# Mutational analysis of a nanobody designed against an acyl carrier protein

The target was an acyl carrier protein from Sphingomonadales.

Target sequence: MGRLSEAEVEDTVRAVLRDVLAISEDRMAAFGDETELFGALPEFDSLAVAGVLTELEDRLGILIEDDEVDGDMLATFGALTRFAVARVGV

Starting nanobody, numbered sequentially along the chain: QVQLVETGGGLVQAGGSLRLSCAASGSTSSIIAMGWFRQAPGKEREFVATIIRKDGFTYYADSVKGRFTISRDNGKNMVYLQMHSLKPEDTAIYYCAAVTLRPTSGSNETRYWGQGTQVTVSS

Backbone model:
């Protein structure tokens, strides 16, 4: 698989959140860098954390280590996207 | 494998306080988040609170925000739920939960549950 652009990574993060958390297309379209995720979305509870992260691993072809998972990378759509971009090596 | 044991449940008057504890054992270094869920009679299990293992980030259901506090010990194998201003609506079995990113050795599970501890709030 070739190297993904930052925009492609962002699109993938948006799709993962939509699919795993069952959030409507209209709500997902409104997500931006500042949109709060873990700690703010009722859909994004402790059980959903593993599902979102493993789906990101699968779709982006990256590995997330247990000790990389913290509140900062889960806090906002922008933070999660930047985390993913850094692992893809764009 | 992760094992979780809850303690601290009981009967309390409305407006009172109670502290739940959850001890994790087994493959505890694989845990990325721990938390509490509850189930009242005839209702679906619902999220209460969570804490991220690495940095201690916490998240609460709206129904308990400001009244309940989740915390952990220095070893990160003990998680607590401090409950204040209890209401009859808080009556439920409270379950400790732990989440791993991928299955641990000898298990297909990424979600682990305790047996639950009963909290009863009388009016």
């Amino acid at each position: 698989m070739g190297r993904l652009s930052e925009a492609e990574v962002e699109d993938t993060v948006r799709a993962v959140l939509r699919d795993v958390l069952a959030i409507s297309e209209d709500r997902m379209a409104a997500f931006g860098d500042e949109t709060e995720l873990f700690g703010a979305l009722p859909e994004f509870d402790s059980l959903a954390v593993a599902g979102v992260l493993t789906e990101l691993e699968d779709r982006l072809g990256i590995l997330i280590e247990d000790d990389e998972v913290d509140g900062d990378m889960l806090a906002t759509f922008g933070a999660l996207t930047r985390f993913a971009v850094a692992r893809v090596g764009v | 494998q992760v094992q979780l044991v809850e303690t601290g449940g009981g009967l309390v008057q409305a407006g009172g306080s109670l502290r739940l504890s959850c001890a994790a054992s087994g493959s505890t270094s694989s845990i990325i988040a721990m938390g509490w869920f509850r189930q009242a009679p005839g209702k679906e299990r619902e999220f209460v609170a969570t804490i991220i293992r690495k940095d201690g980030f916490t998240y609460y259901a709206d129904s308990v925000k400001g009244r309940f506090t989740i915390s952990r010990d220095n070893g990160k194998n003990m998680v607590y739920l401090q409950m204040h201003s209890l209401k009859p609506e808080d009556t439920a079995i409270y379950y400790c939960a732990a989440v791993t990113l991928r299955p641990t050795s000898g298990s297909n599970e990424t979600r682990y549950w305790g047996q639950g501890t009963q909290v009863t709030v009388s009016s």

All structures were predicted, and each outcome came from comparing computed interfaces rather than from measurement.

## 1. Positions 50 and 101

The first candidate changed T to M at position 50 (CDR2) and L to R at position 101 (CDR3), and predicted affinity decreased sharply. T50 had rested against target F38 and S46, and L101 against target L53, T54 and I64. No reliable pose emerged, although a charged arginine would plausibly suit that largely nonpolar patch poorly.

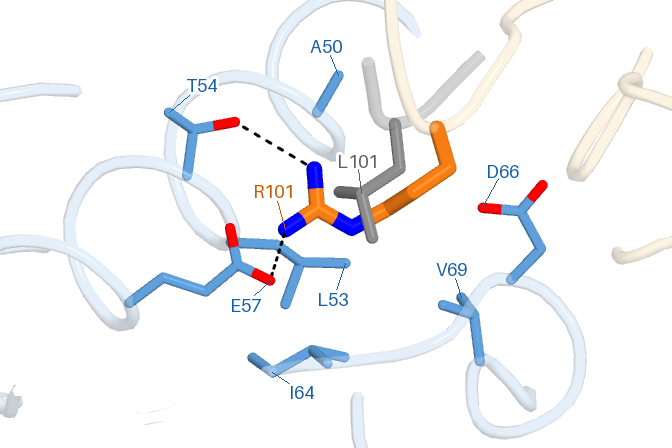
L to R at position 101 near target L53, T54 and I64, with the old side chain gray, the new one orange and target residues blue. Only one of the repeated predictions is pictured each time, with dashes for its possible hydrogen bonds; the text goes by what most predictions agree on, which may be fewer bonds.

## 2. Positions 101 and 111

With L to Q at position 101 and R to P at position 111, both in CDR3, the modelled interface deteriorated severely. R111 had lain against target L47 and hydrogen-bonded to its backbone. The model could not place this candidate confidently, so the polar glutamine and the loop-constraining proline both remained suspects.

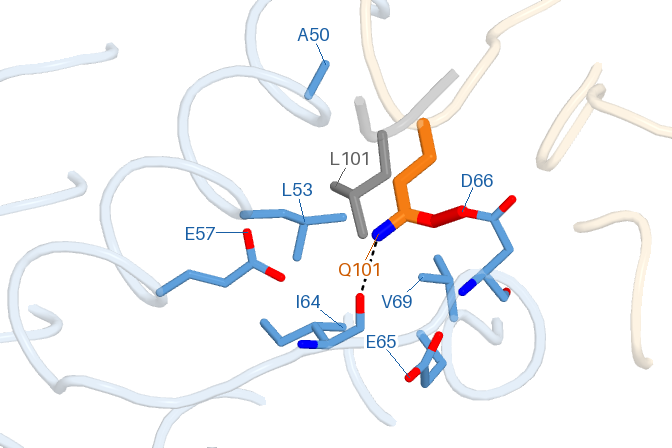
L to Q at position 101, with target L53 and I64.

## 3. Positions 30 and 57

Mutating S to R at position 30 (CDR1) and F to S at position 57 (CDR2) was predicted to stabilize the complex, and this candidate became the parent sequence. S30 had only grazed target D66, whereas arginine formed a salt bridge with it. Serine gave up the phenylalanine's packing against target F38, G39 and G71, merely brushing the last, and binder Y59 lost its hydrogen bond to the target L41 backbone. Neither mutation could be credited alone.

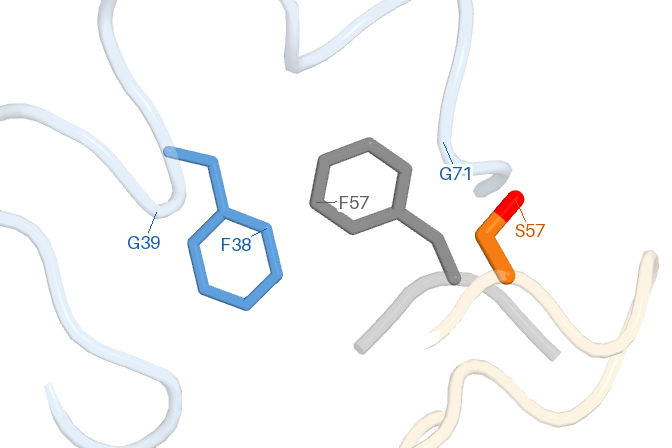
F to S at position 57, with target F38, G39 and G71.

## 4. Positions 99 and 101

Predicted affinity fell steeply after V to Q at position 99 (CDR3) and L to M at position 101. Valine had touched target S46 and L47, while glutamine met L47 and A50. Methionine kept target L53 and I64 but exchanged T54 for V69. Placing a polar amide among nonpolar groups may have been costly.

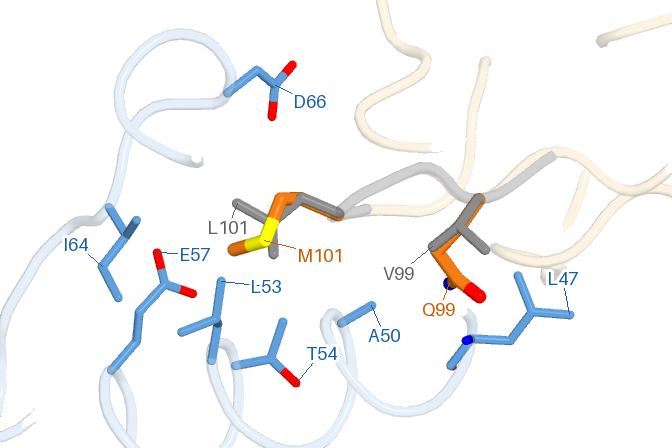
V to Q at position 99 and L to M at position 101, with target L47, A50, L53 and I64.

## 5. Positions 54 and 55

The CDR2 mutations K to E at position 54 and D to R at position 55 were predicted to destabilize the complex greatly. K54 had contacted target D67 and D70, and D55 had hydrogen-bonded to the target G71 backbone despite the like charges of nearby D70 and D72. The nanobody adopted another pose, with E54 making no lasting contact and R55 pairing with target E57. The acidic surface may have repelled the glutamate.

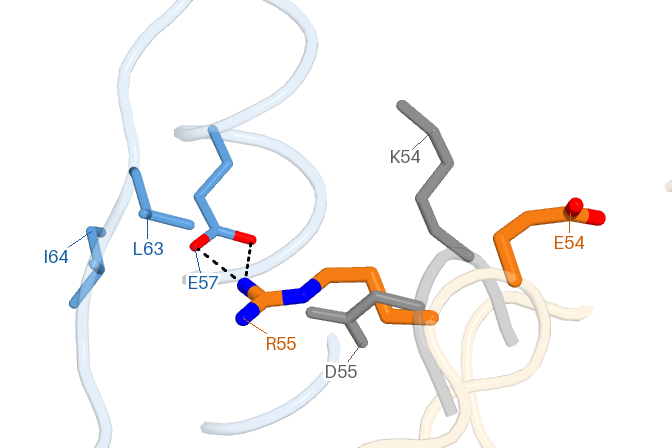
K to E at position 54 and D to R at position 55, with the old binder laid onto the new pose beside target E57, L63 and I64.

## 6. Positions 99 and 101

Combining V to E at position 99 with L to A at position 101 made the modelled interface deteriorate drastically, leaving no dependable pose. Glutamate presumably brought charge beside target L47, while alanine was probably too short to cover target L53 and I64.

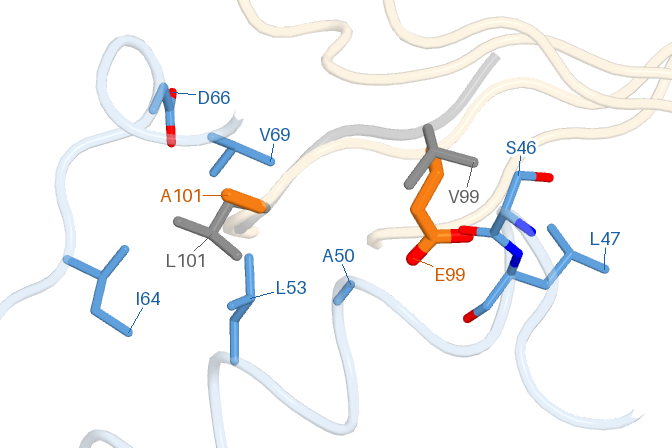
V to E at position 99 and L to A at position 101, with target S46, L47, L53 and I64.

## 7. Positions 55 and 101

For D to T at position 55 with L to A at position 101, predicted affinity dropped heavily. The pose changed, leaving T55 without a stable partner and A101 against target E55. Both the hydrogen bond to target G71 and the leucine's nonpolar packing were gone.

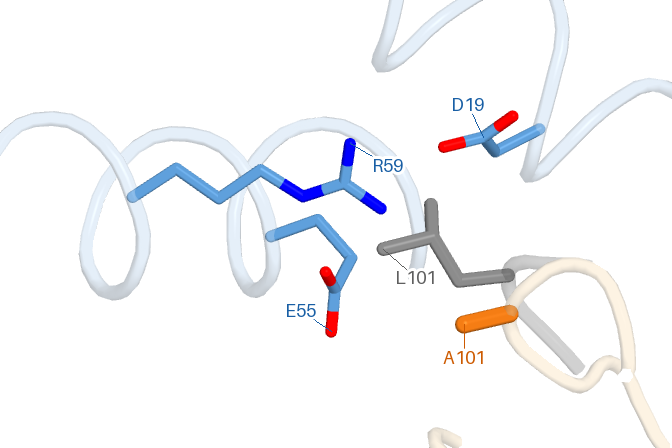
L to A at position 101, with the old binder laid onto the new pose beside target D19, E55 and R59.

## 8. Positions 59 and 99

Y to H at position 59 (CDR2) and V to H at position 99 were together predicted to be strongly destabilizing. H59 still lay against target F38 and G39, and H99 kept the valine's partners while adding a hydrogen bond to target S46. Binder R111 lost its bond to the target L47 backbone, but such modest changes hardly explained the outcome.

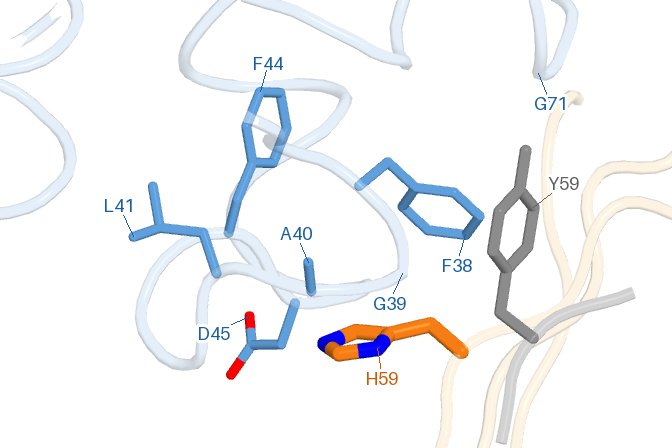
Y to H at position 59, with target F38 and G39.

## 9. Positions 59 and 101

The modelled interface deteriorated with Y to F at position 59 and L to F at position 101. F59 retained target F38 and G39 and added G71. F101 kept target L53 and I64, lost T54 and reached A50, E57 and D66, while binder I32 lost contact with target D66. The ring may have been too bulky, though the missing tyrosine hydroxyl could also have mattered.

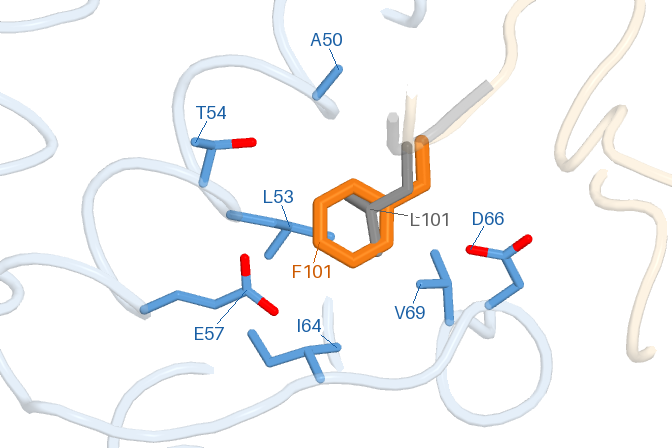
L to F at position 101, with target A50, L53, E57, I64 and D66.

## 10. Positions 55 and 99

A large decrease in predicted affinity followed D to A at position 55 and V to L at position 99. No trustworthy pose was found. Alanine lacked a polar side chain to offer target G71, and leucine may have crowded target S46 and L47.

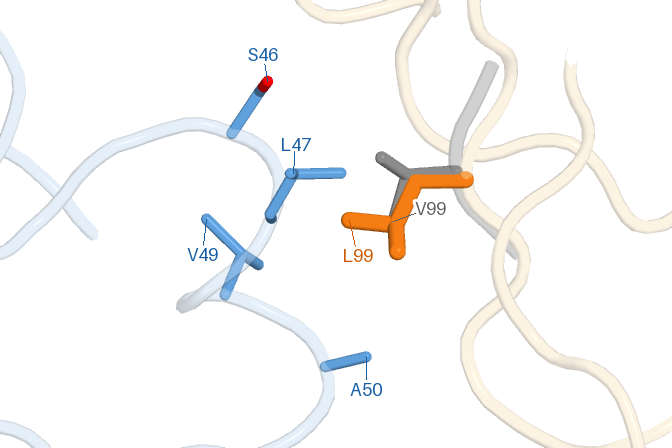
V to L at position 99, with target S46 and L47.

## 11. Positions 55 and 101

Changing D to S at position 55 and L to P at position 101 was predicted to destabilize the complex severely. The pose was uncertain, but proline could have distorted CDR3 as well as removing the leucine's packing on target L53, T54 and I64.

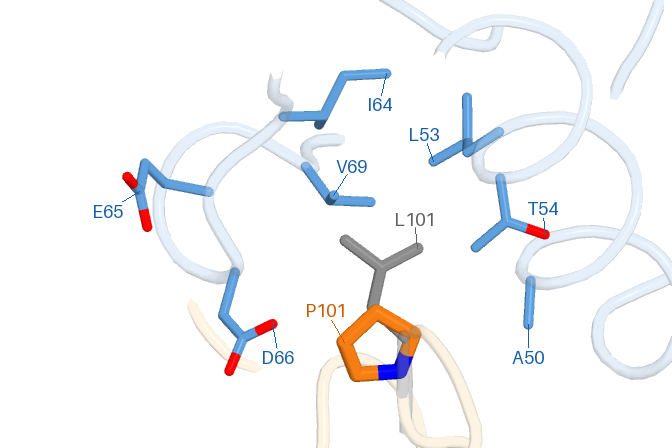
L to P at position 101, laid onto the earlier design's pose beside target L53, T54 and I64.

## 12. Positions 30 and 111

R to K at both positions 30 and 111 left predicted affinity essentially unchanged, and the parent sequence was retained. K30 only skimmed target D66, and K111 stayed against target L47 without the backbone hydrogen bond. Neither the salt bridge nor that bond therefore seemed essential.

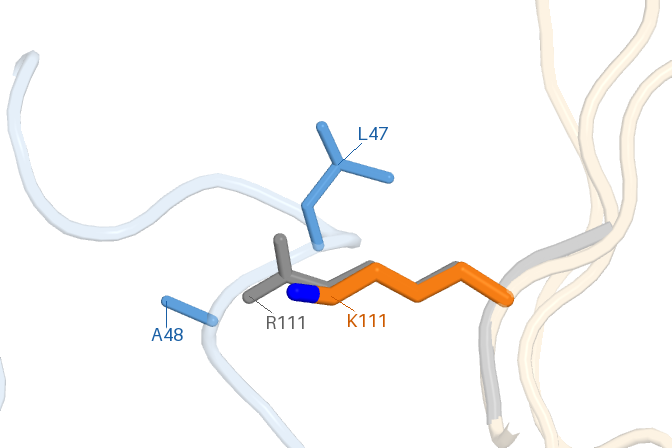
R to K at position 111, with target L47 and A48.

## 13. Positions 32 and 101

After I to L at position 32 (CDR1) and L to Y at position 101, the modelled interface deteriorated greatly. I32 had sat against target D66 and V69. Without a credible pose, altered branching there could not be separated from the tyrosine's added bulk.

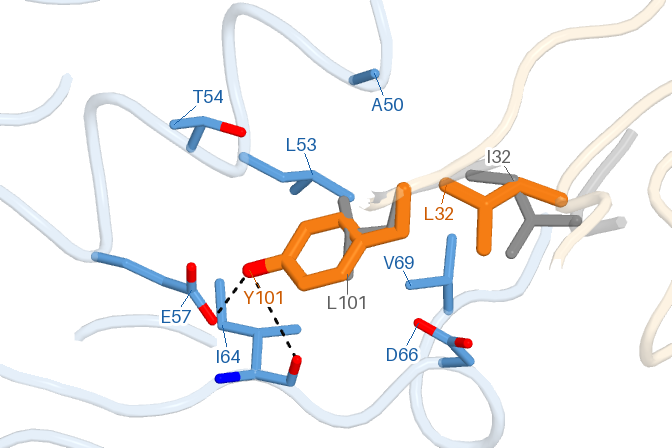
I to L at position 32 and L to Y at position 101, with target L53, I64, D66 and V69.

## 14. Positions 28 and 111

The modelled interface held about level with T to I at position 28 (CDR1) and R to D at position 111, so the parent sequence stayed. Position 28 made no persistent contact either way. D111 still touched target L47, suggesting that charge mattered little there.

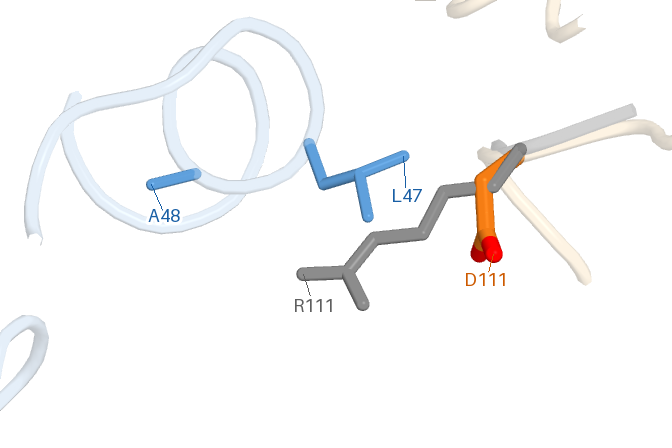
R to D at position 111, with target L47 and A48.

## 15. Positions 33 and 104

Predicted affinity increased with A to L at position 33 (CDR1) and T to V at position 104 (CDR3), and both were carried forward. Alanine had made no regular contact, whereas leucine reached target S46 and V49, although binder V99 lost contact with target L47. Position 104 engaged the target neither before nor after, so the leucine's packing was the likelier, though unisolated, cause.

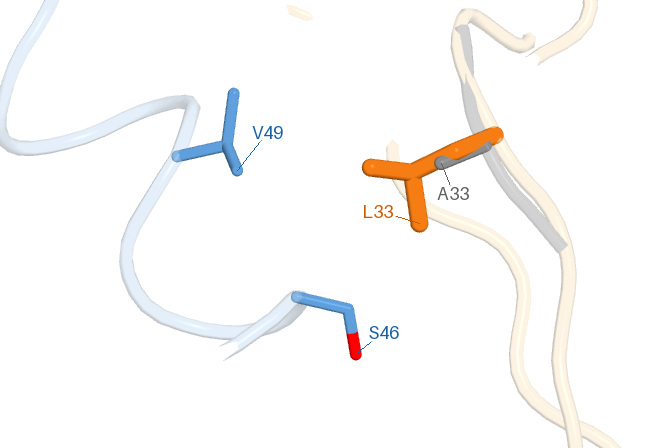
A to L at position 33, with target S46 and V49.

## 16. Positions 101 and 102

L to K at position 101 and R to K at position 102 (CDR3) were predicted to destabilize the new parent's complex substantially. R102 had formed a salt bridge with target E57 and a hydrogen bond to the I64 backbone. K101 took over both and kept packing on target L53 and I64, but lost T54, while K102 scarcely reached target E57 and L63. One lysine apparently could not replace both leucine and arginine.

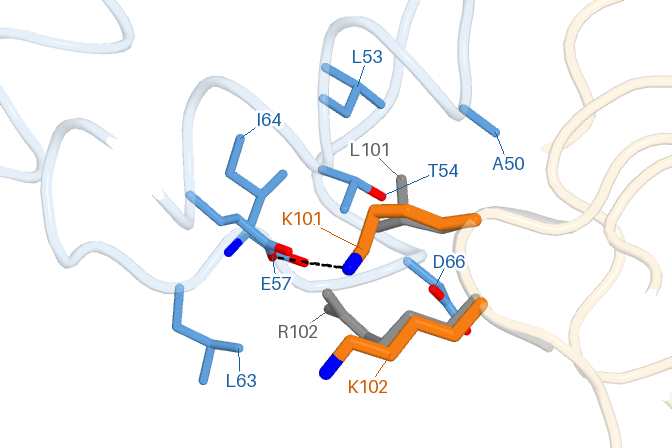
L to K at position 101 and R to K at position 102, with target L53, E57, L63 and I64.

## What the predictions favored

Candidate 15 was the best overall, carrying R30, L33, S57 and V104. Its interface was confidently modelled and greatly improved over the start.

Final sequence: QVQLVETGGGLVQAGGSLRLSCAASGSTSRIILMGWFRQAPGKEREFVATIIRKDGSTYYADSVKGRFTISRDNGKNMVYLQMHSLKPEDTAIYYCAAVTLRPVSGSNETRYWGQGTQVTVSS

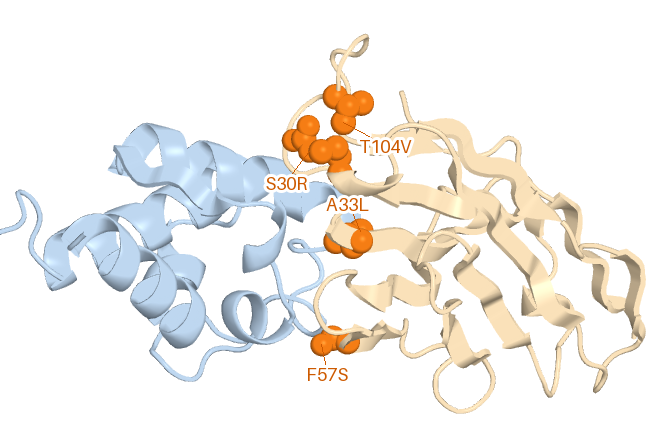
The final complex, with the target pale blue, the binder pale orange and side chains differing from the start as orange spheres.

The predictions favored aliphatic side chains on the target's nonpolar surface: binder L101 on target L53, T54 and I64, L33 on S46 and V49, and I32 on V69. Binder T50, I52 and Y59 covered target F38, while framework F37 and W113 met target L47. Basic residues suited the acidic surroundings, with binder R102 at target E57, K54 at D67 and D70, and R30 at D66. Binder D55 was the exception, bonding to the target G71 backbone.

Positions 28, 30 and 111 tolerated some change, and position 57 did not need a ring. The predictions argued against reversing the charges at positions 54 and 55 and against replacing D55, V99 or L101, even conservatively. Every candidate altering one of these fared worse, although the mutations always came in pairs, leaving individual blame uncertain.